# Tuning a minibinder against the splicing factor CEF1

The starting design was an 82-residue minibinder with four helices, modelled against a stretch of the pre-mRNA-splicing factor CEF1.

Target: MRVDNVVQNTEDEVLKAAIAKYGKNQWARISSLLVRKTPKQCKARWYEWLDPSIKKTEWSKTEDEKLLHLAKLMPTQWRTIAPIVGRTATQCLERYQKLLDEAEAKENEELGLAGPGDEAGPSADDVRRLRPGGDRP

Starting binder: SDLVERLARSPRAFNAFNKYLQRVAKEAIESGDDESPDAQAVFRLLQGYAEALRPGGAAARLEFARRNPETVQRFLERFLRQ

A model of the two together, with the target as the first chain:
Amino acid sequence: MRVDNVVQNTEDEVLKAAIAKYGKNQWARISSLLVRKTPKQCKARWYEWLDPSIKKTEWSKTEDEKLLHLAKLMPTQWRTIAPIVGRTATQCLERYQKLLDEAEAKENEELGLAGPGDEAGPSADDVRRLRPGGDRP
Amino acid sequence: SDLVERLARSPRAFNAFNKYLQRVAKEAIESGDDESPDAQAVFRLLQGYAEALRPGGAAARLEFARRNPETVQRFLERFLRQ
């Protein structure tokens, strides 16, 4: 019933509570309350996603166009791009990849590629088939 | 580089590898390791992949593979070890 209101990552809720209790300067102690995060990962998660000051509104068309433009001008420089767009580095990377995935899907449809016809998407098995044992002496 | 050439000729394998690179890139930022040489190499591969796709399918995959063969090989082998 209340699934719609549950945060998708319960580890994030533990992390937020720990930060509220211990502050932003005790990452080793905070990480000890989590199963799968190191202190460095906890710090990065906070500053890239969980900090309440992070802009979380939907991406506007203007922001998308700026992101795509900056990614061409400053390839790989996500920490430089982020403040110019007004988003975190993680947000910029994830949005950029999403926009590229959508463009790729549209291009595949226009070229008539039969991606959706095989119910299973690409997987590691497709890559494993490339191993030398599969090609020839 | 033989593995890399075969990757370029397989659209399904190429897409799977791209999804793997996206996952590695995201994890690097979330881990605070995004300035490392490995993370930067992955970012460059993803950027080159995106630019190569705009001209079209098979030619783009071949150009991608030939541009960065050692880097592609390294991460492809790493992917296969998982």

The binder's first and fourth helices, with the start of its second, gathered around the target's Pro122 to Leu130 segment. The rest of the second helix and the third lay across the target's Thr76, Trp78 and the helix bearing Leu93, Tyr96 and Gln97, with salt bridges around the edges.

Every structure and effect on binding described here was computed, and none was measured. Each mutant was built on and compared with the best design so far, called the reference. Changes always refer to binder residues.

## 1. Lys26Gln + Ala50Leu

With Lys26Gln + Ala50Leu, predicted affinity fell. Lys26, on the second helix, had formed a salt bridge with the target's Glu94, and Ala50, on the third, had rested against its Tyr96 and Leu100. Glutamine removes the charge and leucine needs more room, but the mutant could not be placed reliably enough to tell which mattered.

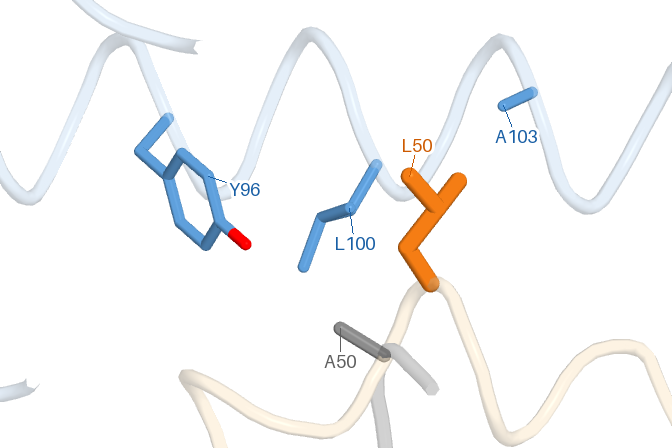
Ala50Leu near the target's Tyr96, Leu100 and Ala103, with the old side chain gray, the new one orange and target residues blue. Throughout, dashed lines are the polar contacts of just the one model drawn; the description keeps to bonds found in a majority of the models.

## 2. Arg6Glu + Ala16Arg

Arg6Glu + Ala16Arg left predicted affinity about the same. Arg6 had hydrogen-bonded to the backbone of the target's Leu130, whereas glutamate found no lasting partner. Arginine at 16 gave up alanine's fit against the target's Pro122 and Ser123 and only grazed its Val127. The binder settled differently, with its Leu80 replacing Leu3 and Leu7 against the target's Leu130, which may have compensated.

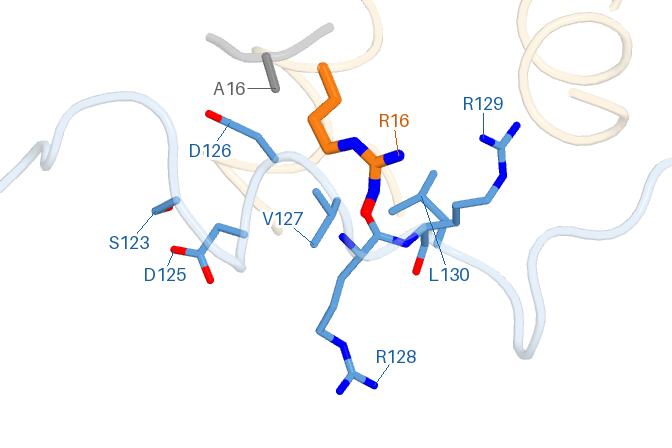
Ala16Arg beside the target's Ser123, Asp126, Val127 and Leu130.

## 3. Ala13Leu + Leu80Phe

Predicted affinity held level with Ala13Leu + Leu80Phe. Ala13 had nestled among the target's Asp126, Val127 and Leu130, while Leu80, on the fourth helix, had met its Val127 and Arg128. The binder moved, and neither larger side chain kept a consistent contact. These losses do not explain the unchanged result.

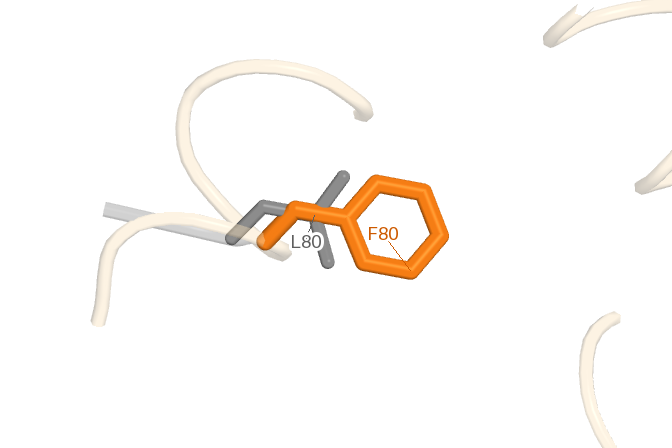
Leu80Phe, with the old binder overlaid on the new pose and no target residue near enough to draw.

## 4. Glu35Arg + Gln40Ala

Glu35Arg + Gln40Ala lowered predicted affinity, and no dependable binding arrangement emerged. The binder's loop residue Glu35 had paired with the target's Arg79, and its Gln40 had hydrogen-bonded to the target's Thr76. Putting one arginine beside another invites repulsion, and an alanine side chain cannot hydrogen-bond, so either change could have been responsible.

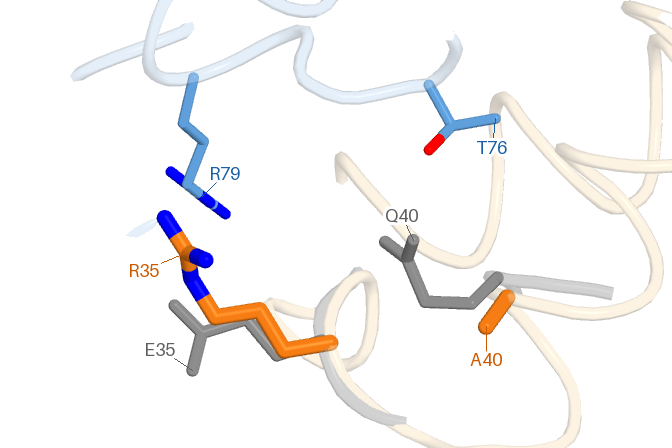
Glu35Arg + Gln40Ala with the target's Thr76 and Arg79.

## 5. Asp2Glu + Asp33Thr

Asp2Glu + Asp33Thr made little difference to predicted affinity. Asp2, near the binder's N-terminus, had sat close to the target's similarly charged Asp135, and Asp33 had bridged from a loop to the target's Lys40. Neither replacement engaged the target consistently. The bridge seemed dispensable, unless relief from repulsion masked its loss.

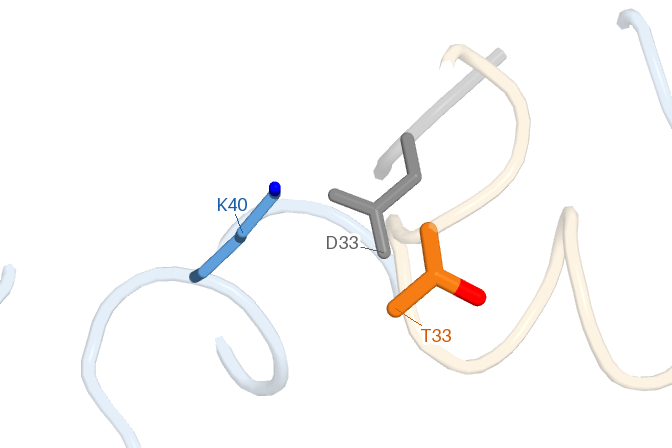
Asp33Thr next to the target's Lys40.

## 6. Arg6Ser + Phe43Trp

For Arg6Ser + Phe43Trp, predicted affinity dropped, and the model of the complex became uncertain. Serine is much shorter than the arginine that had reached the target's Leu130, and tryptophan is bulkier than the third-helix phenylalanine that had fitted against its Thr76 and Trp78. Since mutant 2 tolerated losing Arg6, crowding at 43 was the likelier cause.

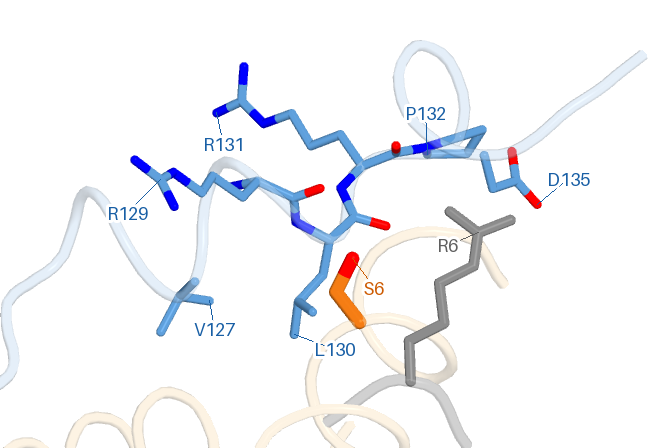
Arg6Ser, overlaid on the earlier design's pose, near the target's Arg129, Leu130 and Arg131.

## 7. Ala13Val + Phe17Lys

Ala13Val + Phe17Lys reduced predicted affinity and left the binder's placement in doubt. Ala13 had sat against the target's Asp126, Val127 and Leu130, with Phe17 just brushing Val127. Mutant 3 had tolerated leucine at 13, so size alone was a poor explanation. Valine's weaker liking for helices, or a charge replacing a possibly structural phenylalanine, may have unsettled the second helix.

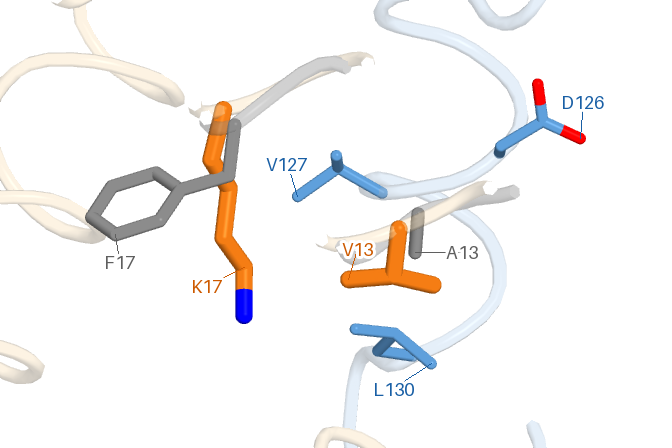
Ala13Val + Phe17Lys, overlaid on the earlier design's pose, with the target's Asp126, Val127 and Leu130.

## 8. Gly32Gln + Phe79Leu

Predicted affinity hardly moved with Gly32Gln + Phe79Leu. Glutamine in the loop lay against the target's Lys40 and Ala44, which glycine had only skimmed, and its backbone hydrogen-bonded to that lysine. However, the binder's Asp33 lost its bridge there, and leucine at 79 kept the target's Val127 but lost its Ala124. Gains and losses apparently cancelled.

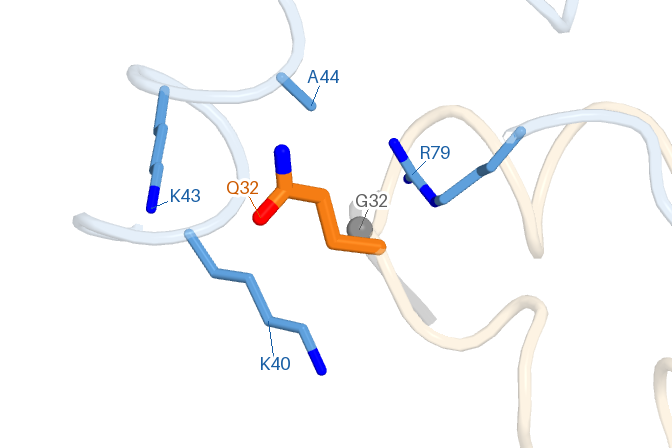
Gly32Gln among the target's Lys40, Lys43, Ala44 and Arg79.

## 9. Leu46Phe + Gln47Val

Leu46Phe + Gln47Val, neighbours on the third helix, gave essentially the same predicted affinity. Leu46 had scarcely reached the target's Gln97, while phenylalanine spread across its Trp78, Leu93, Tyr96 and Gln97. Valine kept contact with the target's Pro75 but lost glutamine's hydrogen bonds to its Tyr96 and Ala71 backbone. Extra nonpolar contact may have offset those lost bonds.

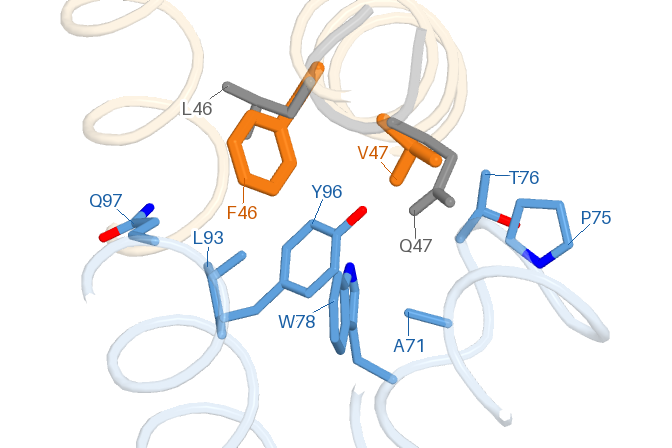
Leu46Phe + Gln47Val facing the target's Pro75, Trp78, Leu93, Tyr96 and Gln97.

## 10. Gln22Phe + Leu53Arg

With Gln22Phe + Leu53Arg, predicted affinity rose sharply, and this mutant became the reference. On the second helix, Gln22 had hydrogen-bonded to the target's Gln97, whereas phenylalanine covered its Leu93, Glu94 and Gln97. In the loop after the third helix, Leu53 had merely leaned on the target's Glu104. Arginine formed salt bridges with that residue and Asp101, and hydrogen-bonded to Gln97.

The binder's Lys19 lost its own bridge to the target's Asp101, while its Pro55 reached the target's Glu107. A ring over exposed leucine and a positive charge among acids both make chemical sense, though their contributions could not be separated.

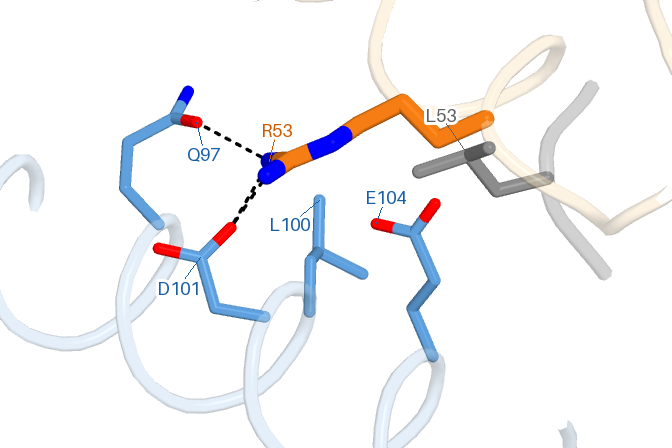
Leu53Arg alongside the target's Gln97, Leu100, Asp101 and Glu104.

## 11. Lys19Phe + Asp33Tyr

Lys19Phe + Asp33Tyr brought predicted affinity down. Phenylalanine lost Lys19's faint contact with the target's Pro122, and tyrosine traded the bridge to its Lys40 for a glancing touch on its Gln41. The binder also shifted, breaking hydrogen bonds from its Arg6 and Arg12 to the target's backbone. Mutant 5 had tolerated losing the bridge, so this wider disturbance may have mattered more.

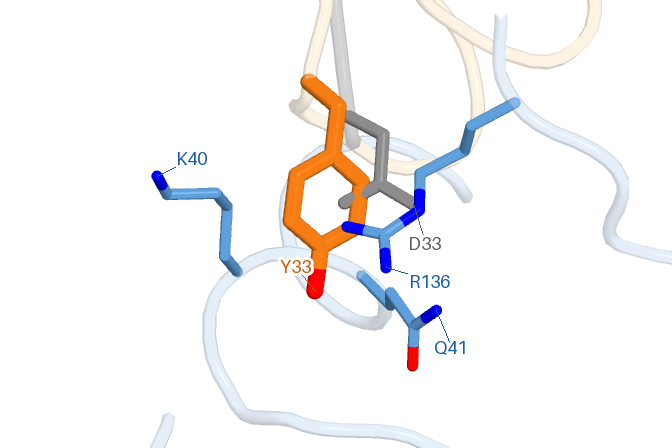
Asp33Tyr near the target's Lys40, Gln41 and Arg136.

## 12. Arg12Glu + Ala50Leu

Arg12Glu + Ala50Leu produced no clear change in predicted affinity. Glutamate, early in the second helix, still touched the target's Asp126 but lost arginine's bridges to that residue and Asp118. Leucine at 50 added the target's Tyr96 to alanine's contact with its Leu100, possibly making up the difference. That leucine fitted here cast more suspicion on Lys26Gln in mutant 1.

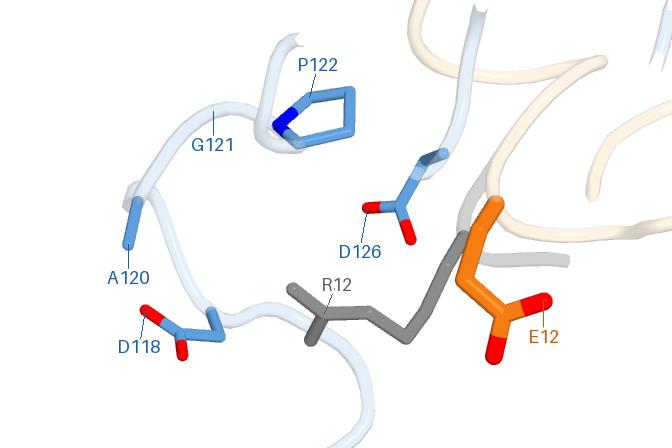
Arg12Glu beside the target's Asp118, Gly121 and Asp126.

## 13. Phe43Leu + Phe79Met

Predicted affinity declined with Phe43Leu + Phe79Met. Leucine at 43 kept the target's Thr76 but no longer reached its Trp78, and methionine lost phenylalanine's hold on the target's Ala124 and Val127. The binder slid, pulling its Leu3 and Arg6 off the target's Leu130. Together with mutant 6, this hinted that phenylalanine was well sized for position 43, although neither mutant isolated it.

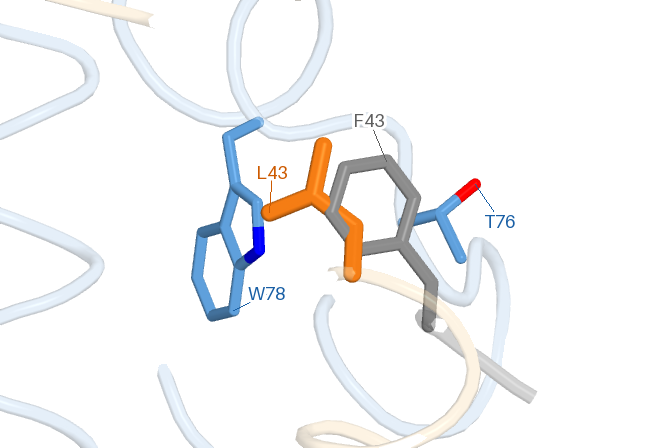
Phe43Leu with the target's Thr76 and Trp78.

## 14. Leu7Met + Arg12Tyr

Leu7Met + Arg12Tyr weakened predicted affinity. Methionine on the first helix only grazed the target's Leu130, which leucine had pressed against. Tyrosine met the target's Pro122 but gave up arginine's salt bridges. Since mutant 12 tolerated losing those, rearrangement around the target's Leu130 may have contributed: the binder's Leu3 and Arg6 loosened there as its Phe79 and Leu80 moved in.

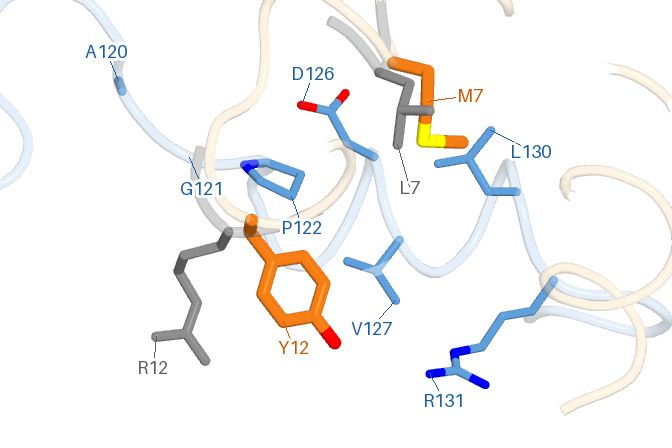
Leu7Met + Arg12Tyr around the target's Pro122, Asp126 and Leu130.

## 15. Lys19Glu + Arg53Gly

Under Lys19Glu + Arg53Gly, predicted affinity fell. Position 19 stayed in marginal contact with the target's Pro122, but glycine at 53 surrendered the bridges to its Asp101 and Glu104 and the hydrogen bond to its Gln97. The binder's Arg12 also lost its bridge to the target's Asp118. Both changes made the binder more negative near an acidic surface, a plausible reason for the decline.

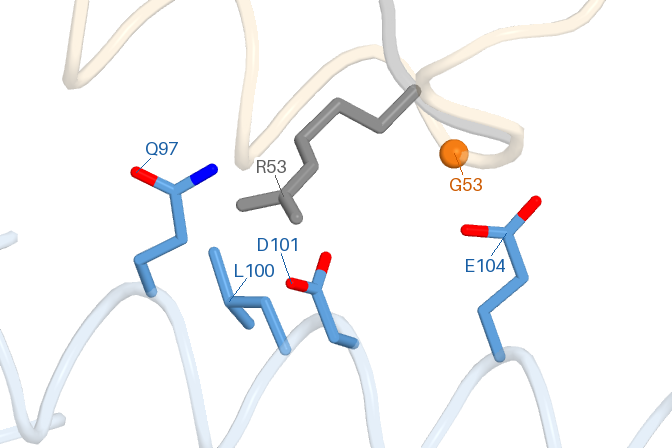
Arg53Gly opposite the target's Gln97, Asp101 and Glu104.

## 16. Asn15Gln + Ala25Gly

Asn15Gln + Ala25Gly raised predicted affinity, and both second-helix changes were carried into the new reference. Glutamine lay against the target's Pro122 as asparagine had, and glycine skimmed its Leu93 as alanine had. The contacts offered no explanation for the gain.

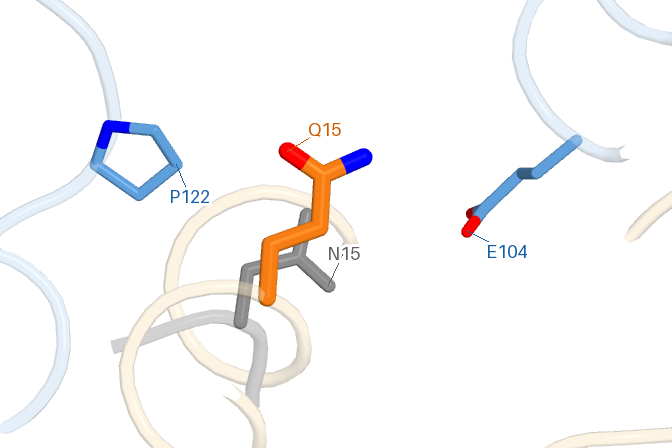
Asn15Gln near the target's Pro122 and Glu104.

## 17. Ser31Glu + Gly32Leu

With Ser31Glu + Gly32Leu, predicted affinity fell steeply. These small residues at the end of the second helix had lightly touched the target around its Lys40 and Ala44. Glutamate only brushed that lysine, while leucine's backbone hydrogen-bonded to the target's Arg79. The binder moved, costing its distant Arg6 and Arg12 their hydrogen bonds to the target's backbone. Mutant 8 had tolerated glutamine at 32, so the trouble may have been leucine specifically, glutamate at 31, or their combined bulk.

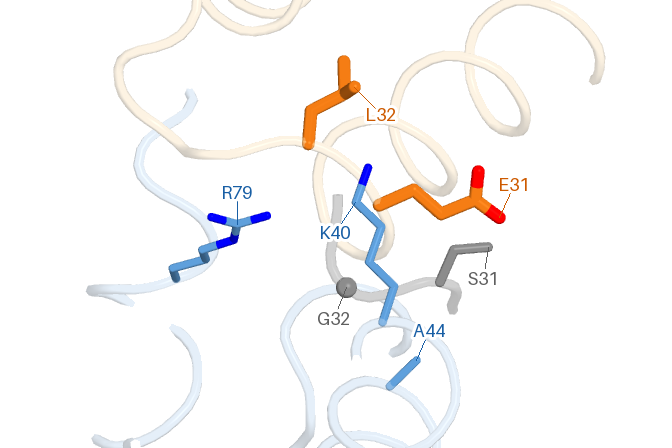
Ser31Glu + Gly32Leu beside the target's Lys40, Ala44 and Arg79.

## 18. Leu46Ile + Pro69Arg

Predicted affinity rose with Leu46Ile + Pro69Arg, making this mutant the reference. Leu46 had hovered near the target's Leu93 and Gln97, whereas isoleucine settled against its Tyr96. The binder's Phe22 exchanged the target's Glu94 for that same tyrosine, and its Arg53 gained a bridge to the target's Glu107. Position 69 had no persistent target contact before or after. Better coverage of the tyrosine could explain the gain, though an indirect effect from the fourth helix remained possible.

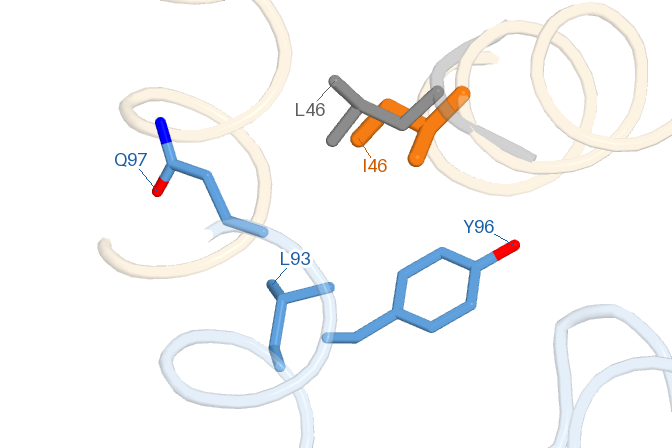
Leu46Ile facing the target's Leu93, Tyr96 and Gln97.

## The resulting design

Mutant 18 was the best overall, with a confidently modelled interface and predicted affinity far above the start. It carried Asn15Gln + Gln22Phe + Ala25Gly + Leu46Ile + Leu53Arg + Pro69Arg.

Final binder: SDLVERLARSPRAFQAFNKYLFRVGKEAIESGDDESPDAQAVFRLIQGYAEARRPGGAAARLEFARRNRETVQRFLERFLRQ

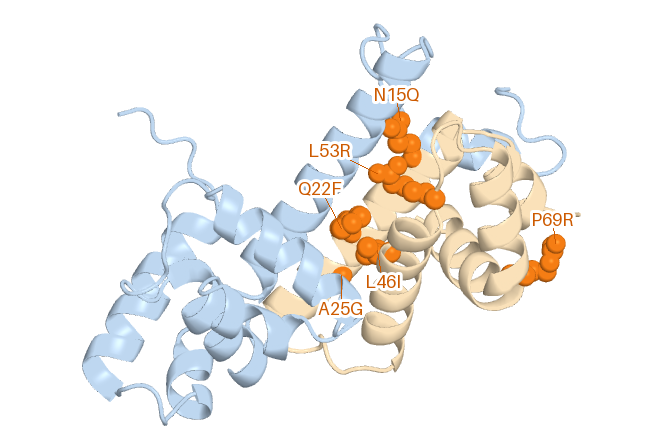
The whole final complex, with the target pale blue, the binder pale orange and side chains that differ from the start as orange spheres.

## What CEF1 wants from a binder

The predictions favored nonpolar cover for the target's Trp78, Leu93, Tyr96 and Leu100, supplied by the binder's Phe22, Ile29, Phe43, Ile46 and Ala50. Beside that patch, they favored arginine at binder position 53, facing the target's acidic Asp101, Glu104 and Glu107. Polar support came from the binder's Lys26 near the target's Glu94 and Gln97, its Gln40 and Gln47 around the target's Thr76, and its Asp34 and Glu35 against the target's Arg79.

At the other end, the binder's Leu3, Leu7, Ala13, Phe79 and Leu80 enclosed the target's Val127 and Leu130. This region tolerated several substitutions, but none came with a predicted gain.

The predictions argued against removing the positive charge at binder position 26 or 53, reversing the charge at 35, resizing Phe43, placing lysine at 17, putting aromatics at 19 and 33, or enlarging 31 and 32 together. Because every change arrived with a partner, these preferences remain inferences about individual positions.